Interviewer: The target is the bacterial UPF0235 protein EDR02_08970: MRAILSDHPDGAVIEILCQPGAVRNELVGVHSDALKIRLSAPPERGRANRMLCGYVAEVLGVSRGDVRVQSGTRSRRKRLLVVAKSAKDVLVKVADALHRQA

The starting design is a nanobody: QVQLQESGGGLVQPGGSLRLSCAASGSSFSSLIMGWYRQAPGKQREPVAISFNEDSIVYAEPVKGRFTISRDNAQNKVYLQMNSLKPEDTAVYYCWLHDSDGRRNSWGQGTQVTVSS

Computed backbone of the complex, before any changes:
């Protein structure tokens, strides 16, 4: 699979490559056909997963409960479900966030 | 420093076609998000087409089905094929790229596209 985002009956699914233990949360870009995100959480997957969903919700302007780990809970490569958003809407928000960084 | 050079703009009649191109120079890139934005007079710059990779492409609704983004990863080029042009497509078109490894954004200088009878 090479699609970074796909539509889902409940919203959209994002392929994520997670890098915990960073200085701050950052939306990095595309790497290995996934959206790469650095997280300031420790590598412990429960902490990182909660922070990942919170950060993605912030980037997309949606509620924290609207972003859920669909698969890859114990892996750096994860799939997140974003409820009630199309893949197109998510991609536009991601692009907006990327070009706002200095 | 990455430099972006657009070309292919111009004056065209409604229903006509143009092909914009953009070449990145100065640095090699391993992961690129590439796209086209446009800005009409008095309006904010808006996305037109963005390619996150070969299989993750988004188009603005007004251009869907008429514009096609494509990329040449070996040469770090991106293209925008613009068909069935309308007067509302008149704008300055900007090439944009995001280098994920350097976490840097680059904008071209823009190329004018004018669609007029």

With each chain numbered sequentially, how does it sit?

Designer: Its CDR2 loop lies against the target's N-terminus and a helix, with Phe52 on target Val30, Leu91, Val94 and Ala95. CDR1 touches target Gly29 and Val30, while CDR3 reaches from that strand to target Leu98 and His99. All structures and binding effects here are model predictions, so experiments might disagree.

Interviewer: The first nanobody mutant combines serine 31 to aspartate, phenylalanine 52 to asparagine and tyrosine 59 to leucine. Besides Phe52's contacts, Ser31 grazes target Val30 and His31, and Tyr59 grazes target Lys88. How does it fare?

Designer: Far worse in prediction, with no reliable pose. A polar side chain probably suits that hydrophobic patch poorly, though any of the mutations could contribute.

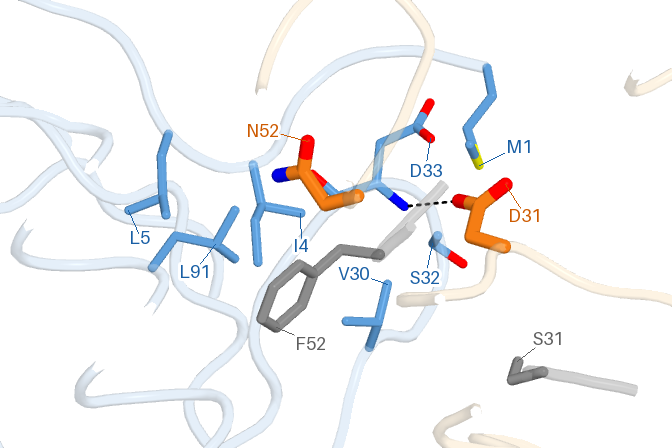
Phenylalanine 52 to asparagine and serine 31 to aspartate near target Val30 and Leu91, with old side chains gray, new ones orange and target residues blue. Only one of the repeated predictions is pictured each time, with dashes for its possible hydrogen bonds; some don't hold up in repeat predictions, and the text doesn't count them.

Interviewer: Ile33 rests on target Gly29 and Val30. Is isoleucine 33 to methionine harmful or helpful?

Designer: Harmful, as modelled. Methionine reaches target Val30, Ala95 and Leu98, but Phe52 loses target Ala95 and Glu61 loses its salt bridge to target Lys88. The longer chain may disturb neighboring contacts.

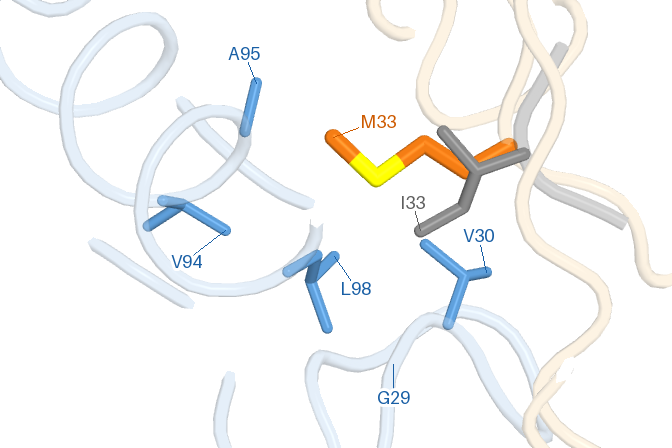
Isoleucine 33 to methionine near target Val30, Ala95 and Leu98.

Interviewer: Tyr59 skims target Lys88, Trp96 lies on target His99, and Arg103 pairs with target Glu26. Could tyrosine 59 to glutamate, tryptophan 96 to leucine and arginine 103 to tyrosine weaken binding?

Designer: Yes, weaker binding is predicted. Glu59 finds no lasting partner and Leu96 keeps target His99. Tyr103 hydrogen-bonds to target Gln101 but forfeits the salt bridge, one possible cost.

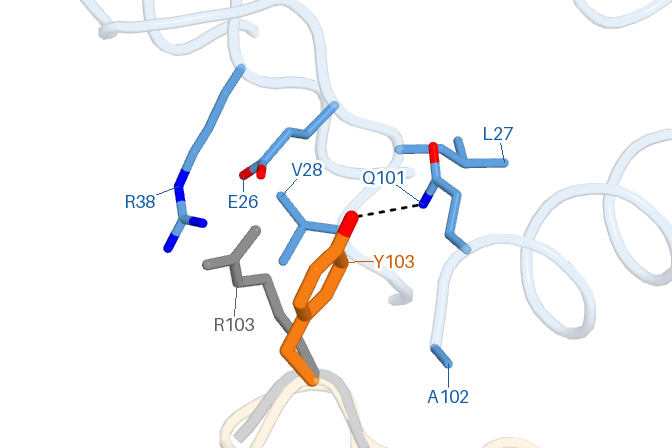
Arginine 103 to tyrosine near target Glu26, Val28 and Gln101.

Interviewer: Ile33 and Phe52 share target Val30, and Glu54 pairs with target Arg2. Do isoleucine 33 to aspartate, phenylalanine 52 to valine and glutamate 54 to asparagine undermine the baseline?

Designer: Yes, severely: the model cannot place this mutant confidently. Adding charge while shrinking the hydrophobic contact is a plausible cause.

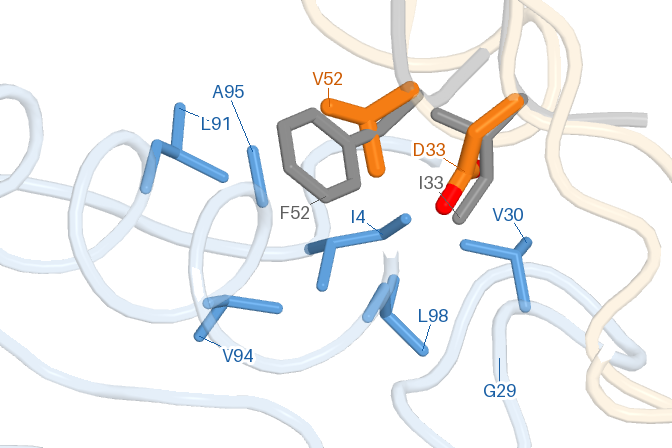
Phenylalanine 52 to valine and isoleucine 33 to aspartate, overlaid on the baseline pose near target Val30 and Leu91.

Interviewer: Asn105 hydrogen-bonds to the backbone of target Leu98 and His99. I need something at least as good as the baseline. Does asparagine 105 to serine qualify?

Designer: Yes, it roughly matches it in prediction. Serine still touches target His99 without those bonds, suggesting they are dispensable. The baseline stays unchanged.

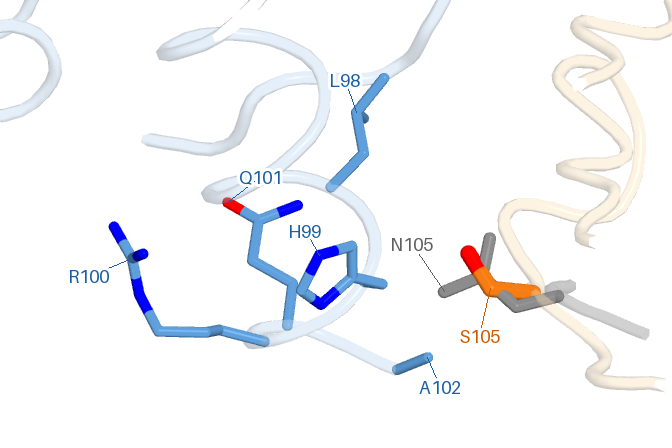
Asparagine 105 to serine near target Leu98 and His99.

Interviewer: Ser31 brushes target His31, Val58 meets target Lys88, Leu91 and Val92, and Ser100 bonds to target Val30's backbone. How do serine 31 to lysine, valine 58 to serine and serine 100 to methionine fare?

Designer: Far worse, with no dependable modelled pose. Methionine may be too large so near the target's backbone.

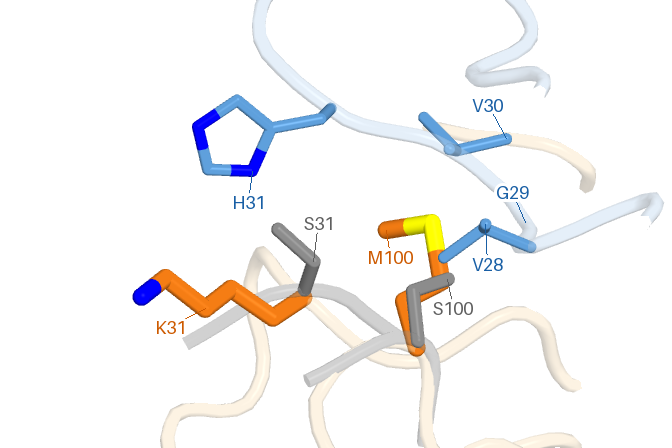
Serine 100 to methionine and serine 31 to lysine, overlaid on the baseline pose near target Gly29 to His31.

Interviewer: At those same contacts, are serine 31 to alanine, valine 58 to isoleucine and serine 100 to lysine helpful or harmful?

Designer: Very harmful in prediction, and the pose is uncertain. Position 100 again grows and loses its hydroxyl, though its effect isn't isolated.

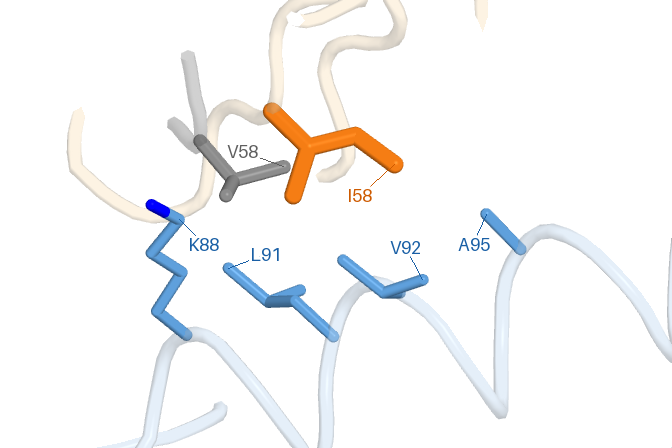
Valine 58 to isoleucine near target Lys88, Leu91 and Val92.

Interviewer: Ser31 only skirts target Val30 and His31. Could serine 31 to asparagine weaken the interaction?

Designer: Unlikely; it is expected to strengthen it. Asparagine settles against target Val30 and hydrogen-bonds to target His31, probably because its amide reaches farther than a hydroxyl. This becomes the baseline.

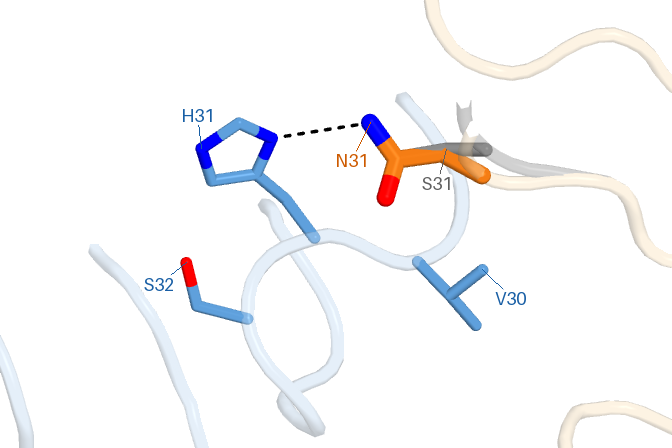
Serine 31 to asparagine near target Val30 and His31.

Interviewer: Leu32 grazes target Val30, which Ile33 and Phe52 lean on. Do leucine 32 to phenylalanine, isoleucine 33 to arginine and phenylalanine 52 to histidine undermine that?

Designer: Yes, badly; no credible complex is predicted. Arginine and histidine probably bring too much polarity to a nonpolar surface.

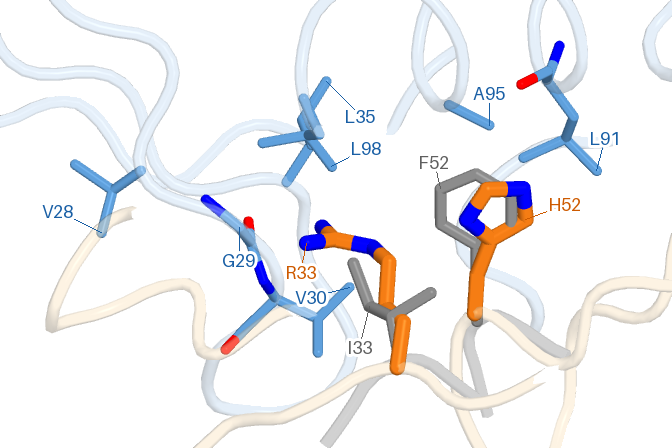
Phenylalanine 52 to histidine and isoleucine 33 to arginine, overlaid on the baseline pose near target Val30 and Leu91.

Interviewer: Ile33 and Ser100 contact target Val30, and Trp96 covers target Leu98 and His99. Do isoleucine 33 to valine, tryptophan 96 to tyrosine and serine 100 to arginine clear the baseline's bar?

Designer: No, the prediction falls far short, without a settled pose. Crowding at position 100 is again a suspect.

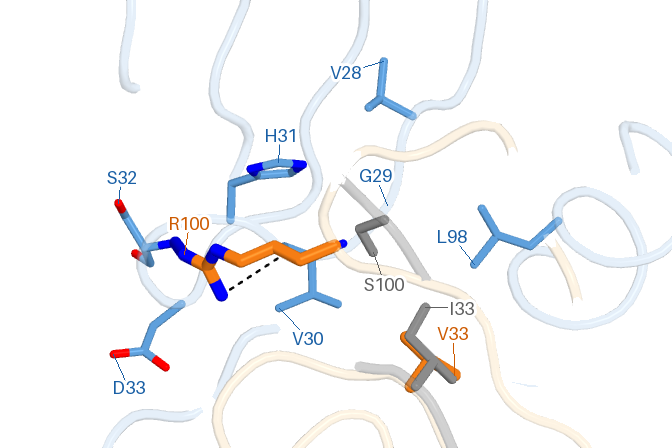
Serine 100 to arginine and isoleucine 33 to valine near target Gly29 and Val30.

Interviewer: Tyr59 grazes target Lys88, His98 bonds to target Val28's backbone, and Asn105 to target Leu98's. How do tyrosine 59 to glutamine, histidine 98 to tyrosine and asparagine 105 to glycine fare?

Designer: Better, as computed, and all are carried forward. Tyr98 keeps histidine's contacts and adds a hydrogen bond to target Gln101, while Gln59 and Gly105 hardly engage. Tyrosine's longer reach may help, but credit belongs to the combination.

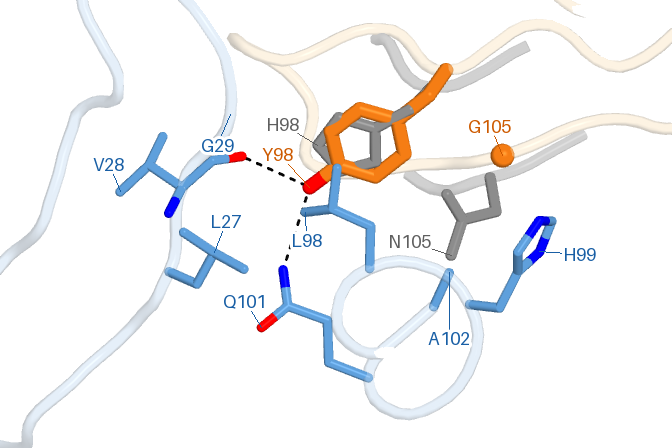
Histidine 98 to tyrosine and asparagine 105 to glycine near target Val28, Leu98 and Gln101.

Interviewer: Asp55 now just brushes target Arg2 and Ala3, Val58 meets target Lys88 and Leu91, and Gln59 skims that lysine. Are aspartate 55 to arginine, valine 58 to alanine and glutamine 59 to tyrosine harmful or helpful?

Designer: Helpful in prediction, giving a new baseline. Arg55 lies along target Met1 to Ala3 and bonds to Met1's backbone. Ala58 keeps valine's partners, and the restored Tyr59 bonds through its backbone to target Lys88. Ile50 gains target Leu91 and Ala95, so perhaps the loop seats closer.

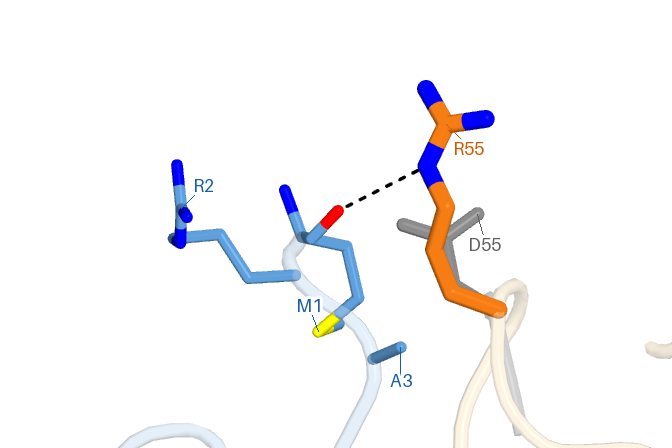
Aspartate 55 to arginine near target Met1, Arg2 and Ala3.

Interviewer: Ser56 hydrogen-bonds to the backbone of target Ile4 and Leu5. Could serine 56 to alanine weaken binding?

Designer: Yes, a large loss is predicted. Those bonds vanish, Phe52 loses target Leu5, and Asn53 loses target Ile4 and its bond to Arg2's backbone. The hydroxyl seems to anchor the surrounding loop.

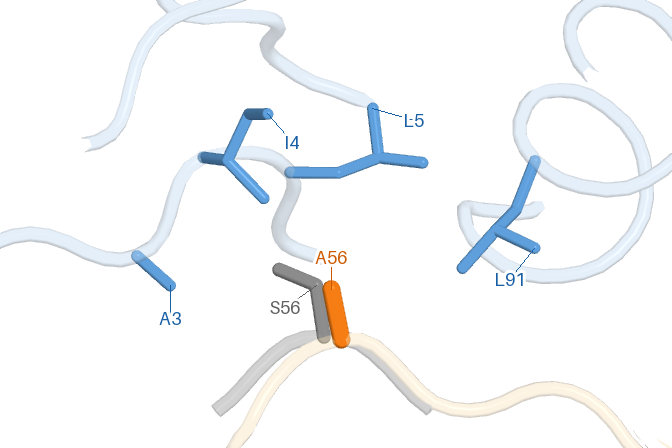
Serine 56 to alanine near target Ile4 and Leu5.

Interviewer: Arg55, Tyr98 and Ser100 bond to the target's backbone at Met1, Val28 and Val30, respectively. Do arginine 55 to lysine, tyrosine 98 to serine and serine 100 to isoleucine undermine the baseline?

Designer: Yes, heavily, leaving no trustworthy predicted pose. Losing the ring and enlarging position 100 could both matter.

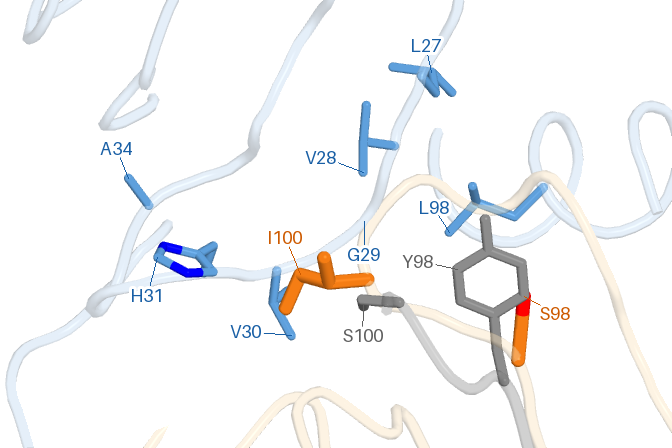
Serine 100 to isoleucine and tyrosine 98 to serine, overlaid on the baseline pose near target Val28 and Val30.

Interviewer: Ile33 touches target Val30, Asn53 bonds to target Asp33 and Arg2's backbone, and Gly105 grazes target Ala102. Do isoleucine 33 to valine, asparagine 53 to glutamine and glycine 105 to threonine meet the bar?

Designer: No, they are predicted to miss it widely. Gln53 moves its backbone bond to target Ile4, and Arg55 loses target Arg2. Val33 and Thr105 still touch the target, so the contacts hardly explain so large a drop.

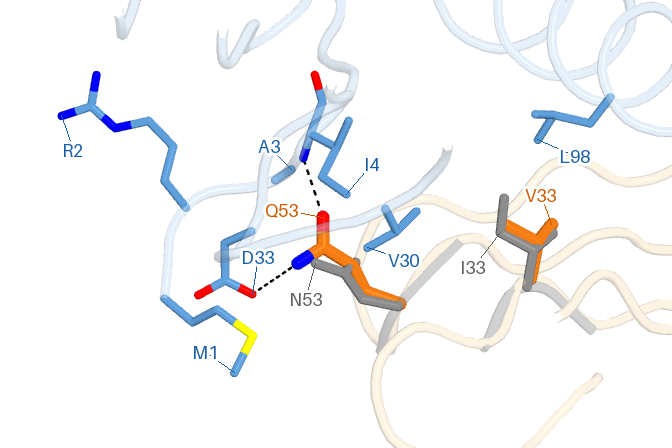
Asparagine 53 to glutamine and isoleucine 33 to valine near target Arg2, Ile4 and Val30.

Interviewer: Leu32 skims target Val30, Phe52 fills the hydrophobic patch, and Asn53 bonds to target Asp33. How do leucine 32 to serine, phenylalanine 52 to tyrosine and asparagine 53 to aspartate fare?

Designer: Far worse, with no convincing modelled arrangement. Tyrosine may bury a hydroxyl, and Asp53 may repel target Asp33.

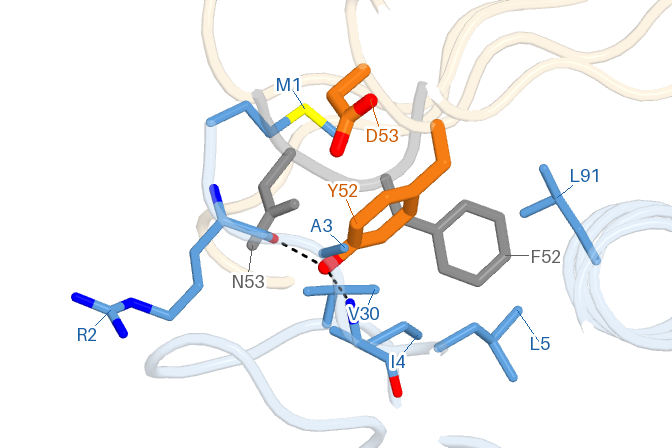
Phenylalanine 52 to tyrosine and asparagine 53 to aspartate near target Arg2, Val30 and Leu91.

Interviewer: Ser56 holds the target's backbone, Ile57 grazes target Leu91, and Ala58 rests on that leucine and Lys88. Are serine 56 to tyrosine, isoleucine 57 to glycine and alanine 58 to aspartate helpful or harmful?

Designer: Very harmful in prediction; the pose is unresolved. Losing serine's bonds might suffice, and charge beside target Leu91 could add to the cost.

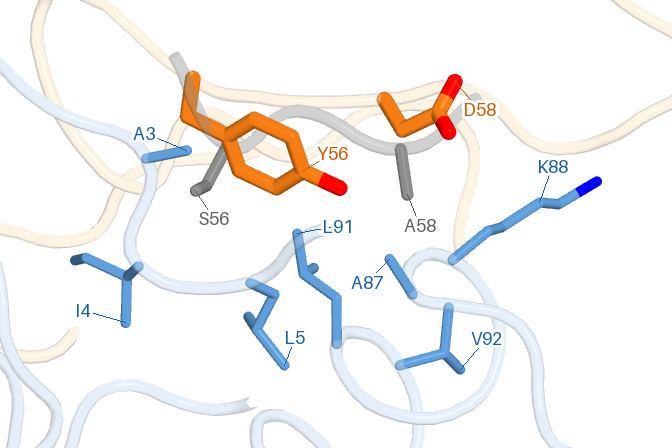
Serine 56 to tyrosine and alanine 58 to aspartate, overlaid on the baseline pose near target Leu5, Lys88 and Leu91.

Interviewer: Could serine 56 to phenylalanine alone, at those bonds to target Ile4 and Leu5, weaken the interaction?

Designer: Yes, greatly, as modelled. The ring contacts target Leu5, Ala87 and Leu91, but serine's bonds disappear, as does Asn53's to target Arg2. Added hydrophobic contact apparently cannot replace them.

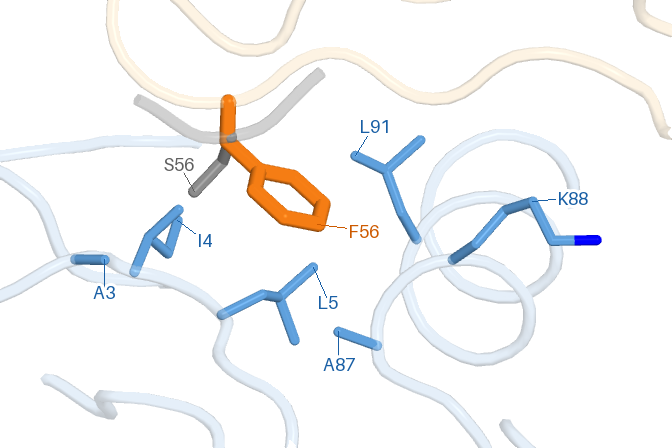
Serine 56 to phenylalanine near target Leu5, Ala87 and Leu91.

Interviewer: Which design is best overall?

Designer: The baseline carrying Asn31, Arg55, Ala58, Tyr98 and Gly105. It is predicted to be far better than the start, with a confidently modelled interface: QVQLQESGGGLVQPGGSLRLSCAASGSSFSNLIMGWYRQAPGKQREPVAISFNERSIAYAEPVKGRFTISRDNAQNKVYLQMNSLKPEDTAVYYCWLYDSDGRRGSWGQGTQVTVSS

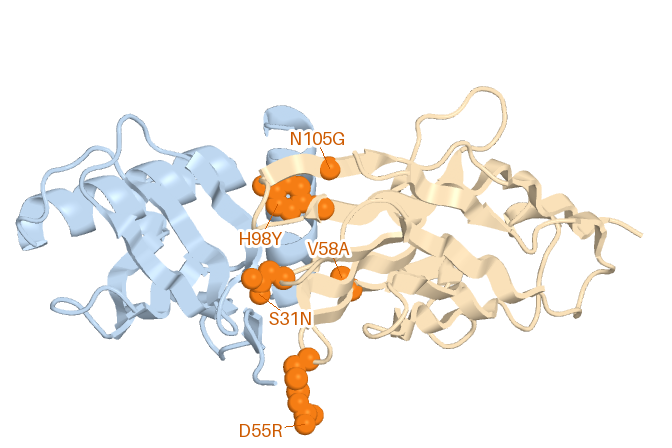
The final complex, with the target pale blue, the nanobody pale orange and side chains that differ from the start as orange spheres.

Interviewer: What does this target want from a binder?

Designer: The predictions favor a nonpolar center, with nanobody Ile33, Ile50 and Phe52 covering target Val30, Leu91 and Ala95. Around it they favor hydrogen bonds to the target's backbone from Asn53, Arg55, Ser56, Tyr98 and Ser100, plus salt bridges from Glu61 to target Lys88 and Arg103 to target Glu26. Single mutations give the clearest evidence: an amide helps at nanobody position 31, isoleucine beats methionine at 33, and 56 needs its small hydroxyl side chain. Position 105 tolerates small residues.

The predictions disfavor polar or charged residues in the center, replacing Phe52 and enlarging Ser100, though those warnings come from combined mutations. Above all, they argue against trading Ser56's hydrogen bonds for hydrophobic bulk.